Engineer: The target is a CoA-binding protein from the Terrabacteria group: MANAIAVIGASSNPRKYGNIALKAWRETPWTVYAVNPREDEIEGTPAYDSVLDIPGEVDFATLYVPPRVGFEVADEVIEKGVGAVYLNPGTESPELRRKLEDAGIEVIEACSIIASRQFR

The starting binder is a nanobody: EVQLVESGGGLVQAGGSLRLSCAASGSISRIYTMGWYRQAPGKQRVVVASIYLKGITYYSNSVKGRFTISRDNAKNTVYLQMNSLKPEDTAVYYCWLFAEGDKEYWGQGTQVTVSS

In silico complex, binder last:
Amino acid sequence: MANAIAVIGASSNPRKYGNIALKAWRETPWTVYAVNPREDEIEGTPAYDSVLDIPGEVDFATLYVPPRVGFEVADEVIEKGVGAVYLNPGTESPELRRKLEDAGIEVIEACSIIASRQFR
Amino acid sequence: EVQLVESGGGLVQAGGSLRLSCAASGSISRIYTMGWYRQAPGKQRVVVASIYLKGITYYSNSVKGRFTISRDNAKNTVYLQMNSLKPEDTAVYYCWLFAEGDKEYWGQGTQVTVSS
């Protein structure tokens, strides 16, 4: 399985973008993992505590966390070897972008929900 | 203004090969993804393959192992090498790109016809 995305900051709350993104990507052929250490299950799928706990490779991560939390998560994303990261509106910062890019990760400053439509 | 120009389409016998090219020109911000969609007569336009700036690829199941996508970032050009072509690959192939600012751009399409 070559195409997987982790929704970091996935949420059970249907009004939050982390919930909307999880659902949108599940409409695609991609394998979609929910990451939220405060939840065991989101929308009928297990939620992982960390991207590091996901079995196998993860090509994309999409972040729905505040920038400070994004900094903490970035170390895990780098260690996992994620190929690209979506920094959605409200999650971007120049410092976070630089940290990810310096580690060789492609940074996509765009809405991953909109981007998911390319695969449907 | 952004323009996508496809080339390389045509008529080919089943089992044959074609290579599609698409060059992007104009005032484009950072291009994240380039790719190919296709639309067969009477069908919806569907993704064939995509390639990200640093080389992550996506292939639809119907083309995996037969098609190879690549890009030349210096020329803003994406390629689709199509091998082992089948009559069901017959479609109009559209170049597509996704860029900074959530911007999508589409080419005009190039016809690929695979005869048995």

How does it sit?

Analyst: All structures and changes in binding here are computed, not measured. Numbering is sequential along each chain. In the binder's CDR2 loop, Tyr52 and Tyr58 cover a hydrophobic patch that includes target Trp30, Phe60, Ile108 and Phe119. CDR1 lies against target Ile108 and Glu109, while CDR3 and the framework meet the helix bearing target Gln118.

Engineer: Call the best design so far the template. What do the binder replacements p.Lys54Leu + p.Tyr58Phe do in CDR2?

Analyst: They are expected to enhance affinity, and both enter the template. Leu54 keeps lysine's packing and backbone hydrogen bond with target Glu106. Phe58 stays against target Trp30 and Phe119, trading Asn3 for Pro29. A ring without a hydroxyl may suit that nonpolar patch, though either replacement could be responsible.

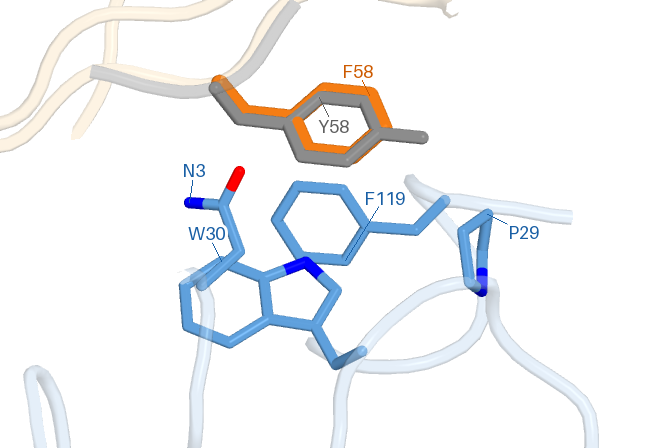
Binder p.Tyr58Phe, old side chain gray and new orange, with target Asn3, Pro29, Trp30 and Phe119 in blue. Dashes in these pictures mark polar contacts in a single prediction; the text follows the consensus of the predictions, so the two can differ.

Engineer: And p.Ile56Leu + p.Phe58Asp, in the same loop?

Analyst: Expected affinity falls sharply, with no reliable bound structure. Template Ile56 touches target Asp59, Phe60 and Gly83. Burying a charge in place of Phe58 is plausibly costly, but the two effects cannot be separated.

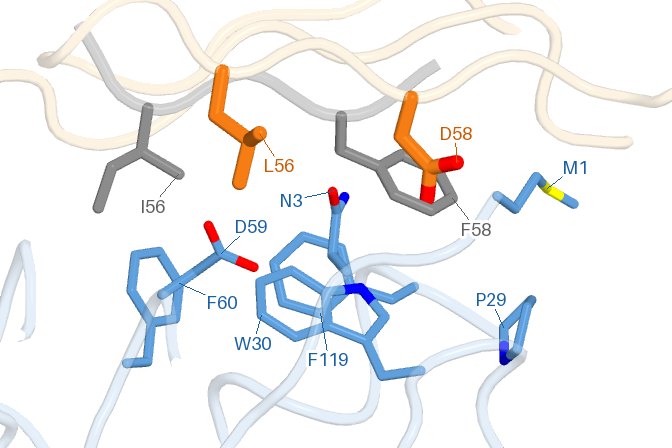
Binder p.Ile56Leu + p.Phe58Asp with target Trp30, Asp59, Phe60 and Phe119.

Engineer: What about p.Leu54Ile + p.Phe98Tyr, spanning CDR2 and CDR3?

Analyst: This variant is expected to reduce affinity greatly and cannot be placed with confidence. It shifts a side-chain branch beside target Glu106 and adds a hydroxyl near target Ala110. Either might disturb packing.

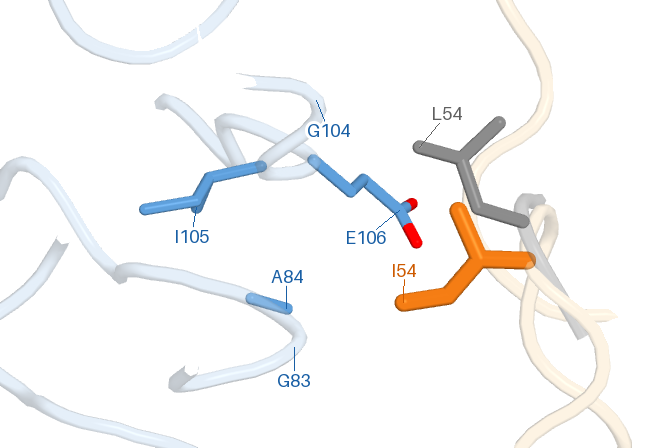
Binder p.Leu54Ile with target Gly83, Ile105 and Glu106.

Engineer: How does p.Phe98Leu fare?

Analyst: A large loss of affinity is expected, and the binding position is uncertain. Phe98 rests on target Ala110, and leucine, though hydrophobic, may lack the necessary reach or flat face.

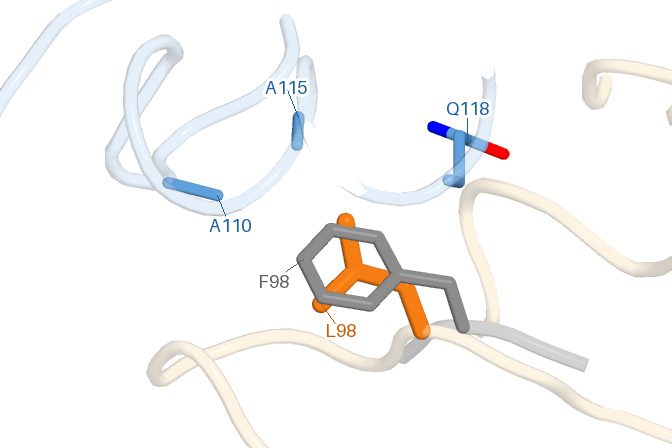
Binder p.Phe98Leu with target Ala110, Ala115 and Gln118.

Engineer: And p.Phe58Ser?

Analyst: It is expected to reduce affinity severely, leaving no convincing complex. Small, polar serine probably cannot cover target Pro29, Trp30 and Phe119 as the ring does.

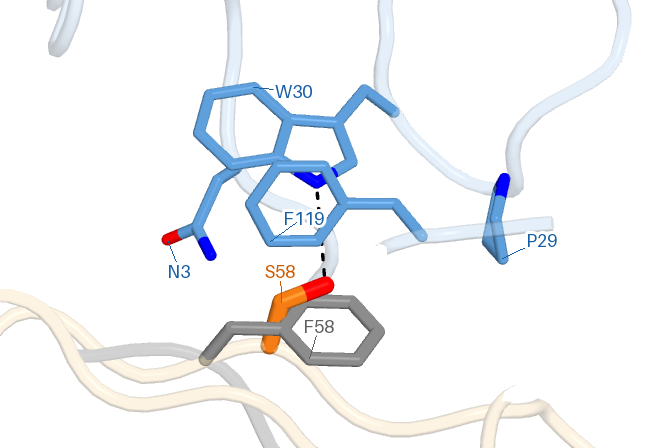
Binder p.Phe58Ser with target Pro29, Trp30 and Phe119.

Engineer: What of p.Phe58Val + p.Asp102Ser, the latter in CDR3?

Analyst: The pair is expected to reduce affinity. Val58 retains target Trp30 and Phe119 but loses Pro29, and binder Thr57 loses its backbone hydrogen bond to target Asn3. Ser102 preserves aspartate's bond to the backbone of target Cys111. Valine may be only a partial substitute for the ring.

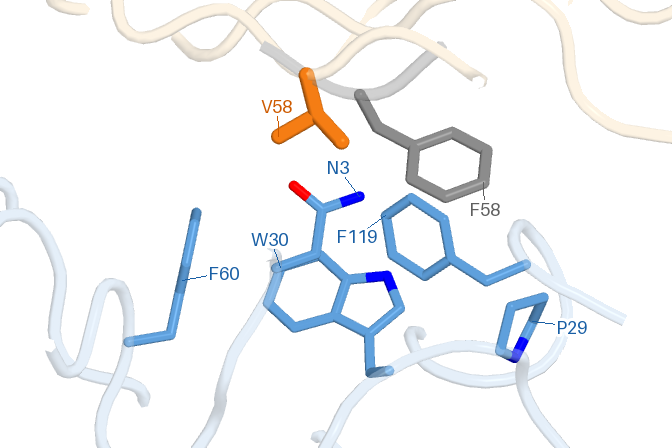
Binder p.Phe58Val with target Asn3, Pro29, Trp30 and Phe119.

Engineer: Bringing in CDR1, what about p.Tyr32Phe + p.Phe58Leu?

Analyst: Affinity is expected to drop steeply, and no dependable arrangement emerges. Template Tyr32 lies on target Ile108 and hydrogen-bonds to the backbone of Glu109. Losing its hydroxyl, the ring at 58, or both could matter.

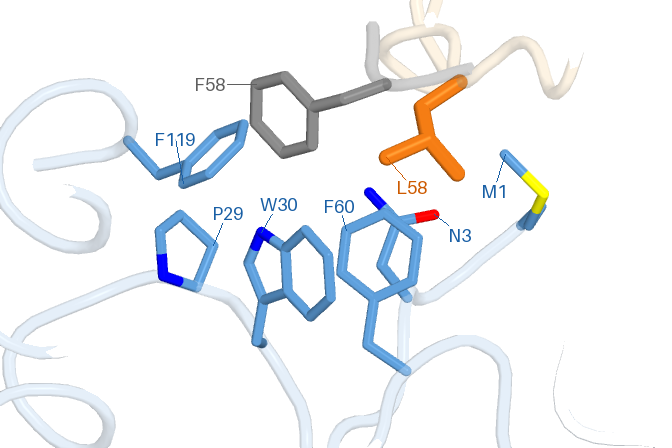
Binder p.Phe58Leu with target Pro29, Trp30 and Phe119.

Engineer: And p.Tyr32Val + p.Trp96Leu + p.Asp102Trp?

Analyst: Together they are expected to reduce affinity greatly. They remove rings that meet target Ile108 and Gln118, and add bulk where Asp102 bonds to target Cys111. Without a trustworthy structure, the cause stays open.

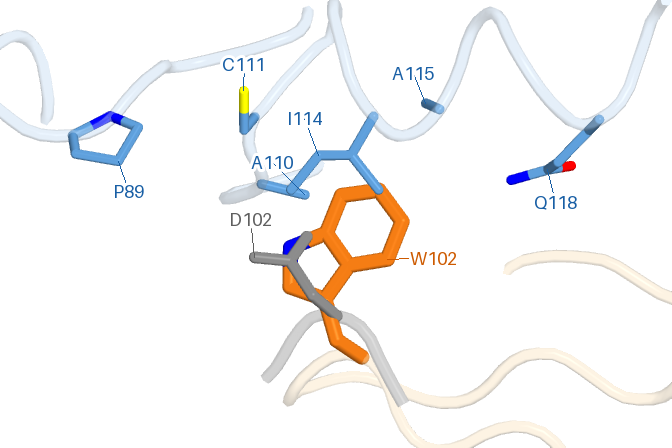
Binder p.Asp102Trp with target Ala110, Cys111 and Ile114.

Engineer: What happens with p.Tyr52Arg + p.Leu53Asn + p.Phe58His?

Analyst: Much weaker binding is expected, with no clear placement. Template Tyr52 nestles against target Phe60, Ile108 and Phe119, while Leu53 bonds through its backbone to target Glu106. Charged or polar groups at 52 and 58 probably suit the hydrophobic patch poorly.

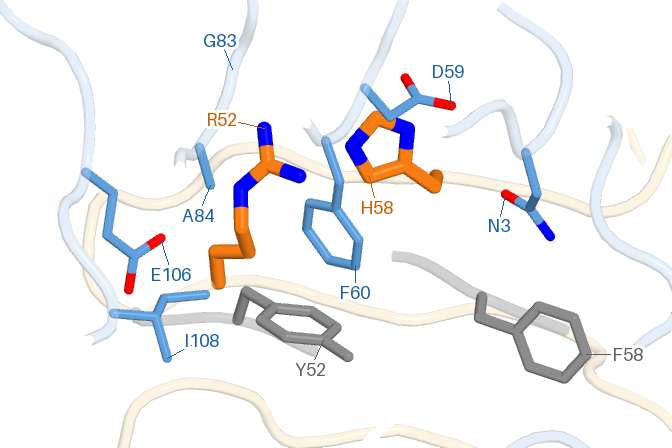
Binder p.Tyr52Arg + p.Phe58His with target Asn3, Phe60 and Ile108.

Engineer: And p.Tyr32Met?

Analyst: This replacement is expected to reduce affinity sharply, so the first variant remains the template. The new contacts are uncertain, but flexible methionine presumably cannot reproduce tyrosine's packing on target Ile108 together with its bond to Glu109.

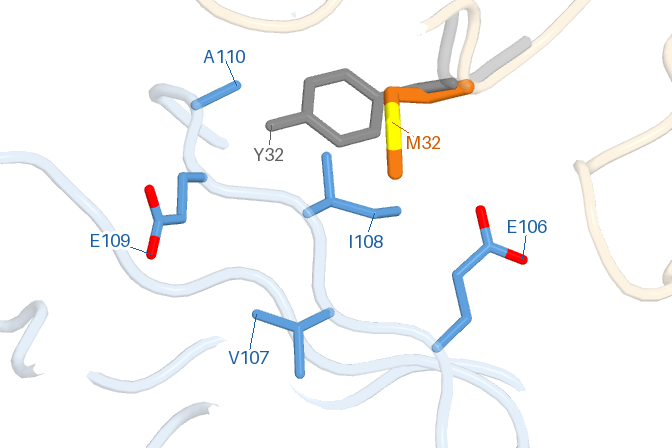
Binder p.Tyr32Met with target Ile108 and Glu109.

Engineer: How about p.Tyr52Phe?

Analyst: It is expected to enhance affinity and joins the template. The ring still meets target Phe60, Ile108 and Phe119, but a hydrogen bond to target Tyr86 disappears. That bond may not repay the cost of taking a hydroxyl out of water.

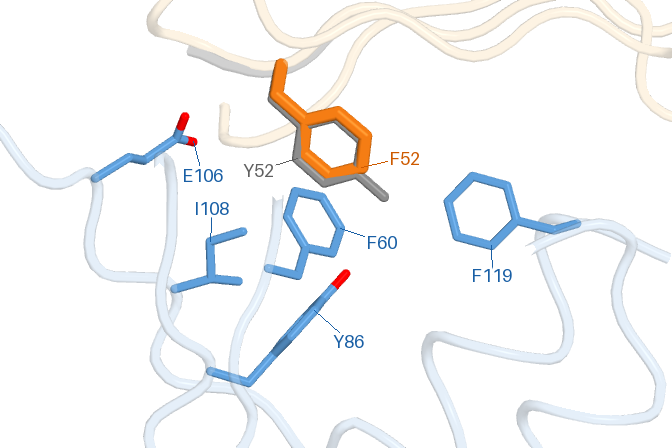
Binder p.Tyr52Phe with target Phe60, Tyr86, Ile108 and Phe119.

Engineer: What do p.Leu53Ser + p.Ile56Arg do?

Analyst: They are expected to enhance affinity greatly, and both carry forward. Ser53 keeps the backbone bond to target Glu106 and exchanges leucine's packing for a further hydrogen bond, a natural fit for a carboxylate. Arg56 retains target Phe60 and Gly83, loses Asp59 and Ala84, and shows no salt bridge. Elsewhere, binder Tyr37 and Phe98 gain packing against target Gln118, and binder Val47 against target Arg120. Neither replacement can take sole credit.

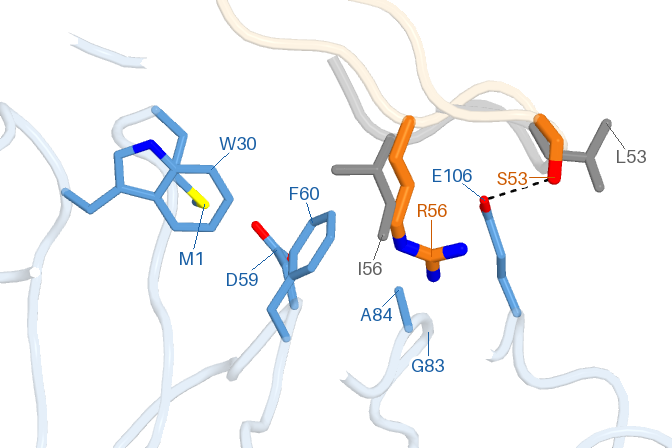
Binder p.Leu53Ser + p.Ile56Arg with target Asp59, Phe60, Gly83 and Glu106.

Engineer: In CDR3, what about p.Glu100Gly?

Analyst: It is expected to reduce affinity. Glu100 sits near the like-charged target Glu109, whereas glycine makes no lasting contact, and binder Asp102 gains a bond to target Cys111. These contacts do not explain the loss.

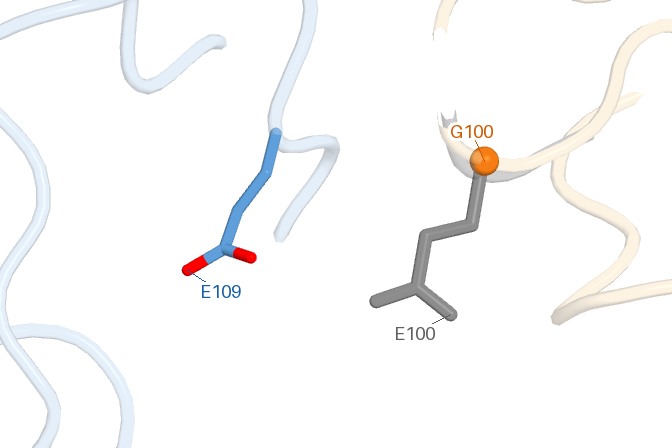
Binder p.Glu100Gly with target Glu109.

Engineer: And p.Glu104Thr, further along that loop?

Analyst: Expected affinity is essentially unchanged, so the template stands. Glu104 only grazes target Gln118, and threonine has no consistent partner. Binder Tyr37 gains a bond to the backbone of target Arg117, and binder Glu100 no longer lies near target Glu109, without net benefit.

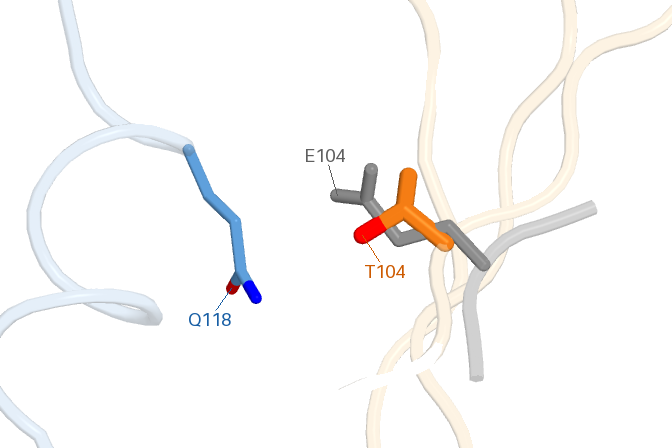
Binder p.Glu104Thr with target Gln118.

Engineer: What does p.Phe98Tyr do alone?

Analyst: It is expected to reduce affinity greatly. Tyr98 keeps target Ala110 but loses Gln118, and binder Val47 parts from target Arg120. The hydroxyl seems poorly accommodated, which might also account for the earlier result with p.Leu54Ile.

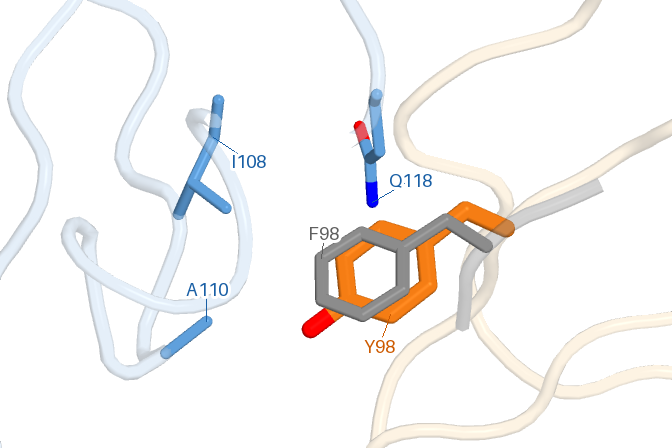
Binder p.Phe98Tyr with target Ile108, Ala110 and Gln118.

Engineer: And p.Thr33Asn + p.Glu100Gly + p.Glu104Thr?

Analyst: This variant is expected to enhance affinity and becomes the template. In CDR1, Thr33 only brushes target Gln118, whereas Asn33 hydrogen-bonds to it. Gly100 and Thr104 make no steady contacts. Binder Tyr32, Tyr37 and Val47 add contacts with target Glu109, Arg117 and Gln118, respectively. Since neither CDR3 replacement helps alone, asparagine's amide plausibly contributes, but the three may depend on one another.

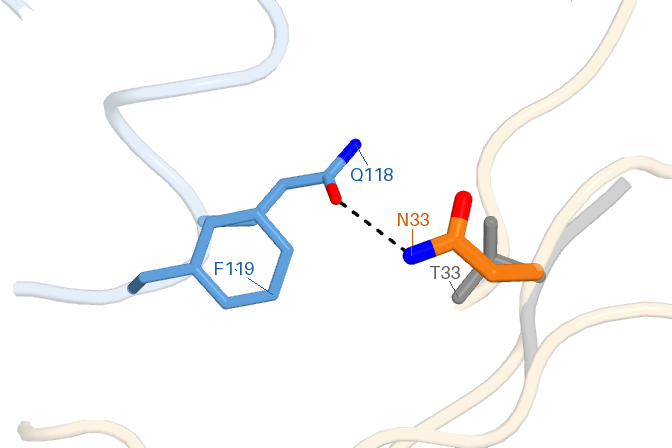
Binder p.Thr33Asn with target Gln118 and Phe119.

Engineer: Which design is best overall?

Analyst: That template, with a confidently modelled interface and much higher expected affinity than the start. It carries p.Thr33Asn + p.Tyr52Phe + p.Leu53Ser + p.Lys54Leu + p.Ile56Arg + p.Tyr58Phe + p.Glu100Gly + p.Glu104Thr.

Its sequence is: EVQLVESGGGLVQAGGSLRLSCAASGSISRIYNMGWYRQAPGKQRVVVASIFSLGRTFYSNSVKGRFTISRDNAKNTVYLQMNSLKPEDTAVYYCWLFAGGDKTYWGQGTQVTVSS

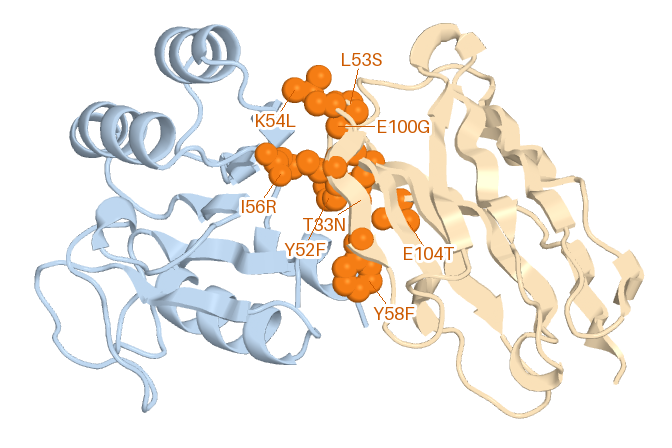
The final complex, target pale blue and binder pale orange, with side chains differing from the start as orange spheres.

Engineer: What does this target want from a binder?

Analyst: The predictions favor aromatic packing bordered by hydrogen bonds. That means phenylalanine at binder positions 52 and 58 over the patch around target Phe119, phenylalanine at binder 98 against target Ala110, and tyrosine at binder 32 along target Ile108 and Glu109. Binder Ser53 and Asn33 offer polar partners to target Glu106 and Gln118, although they, like binder Leu54 and Arg56, are supported only in combinations.

The predictions disfavor giving up the rings at binder 32, 58 or 98, adding a hydroxyl at 98, and using glycine at 100 on its own.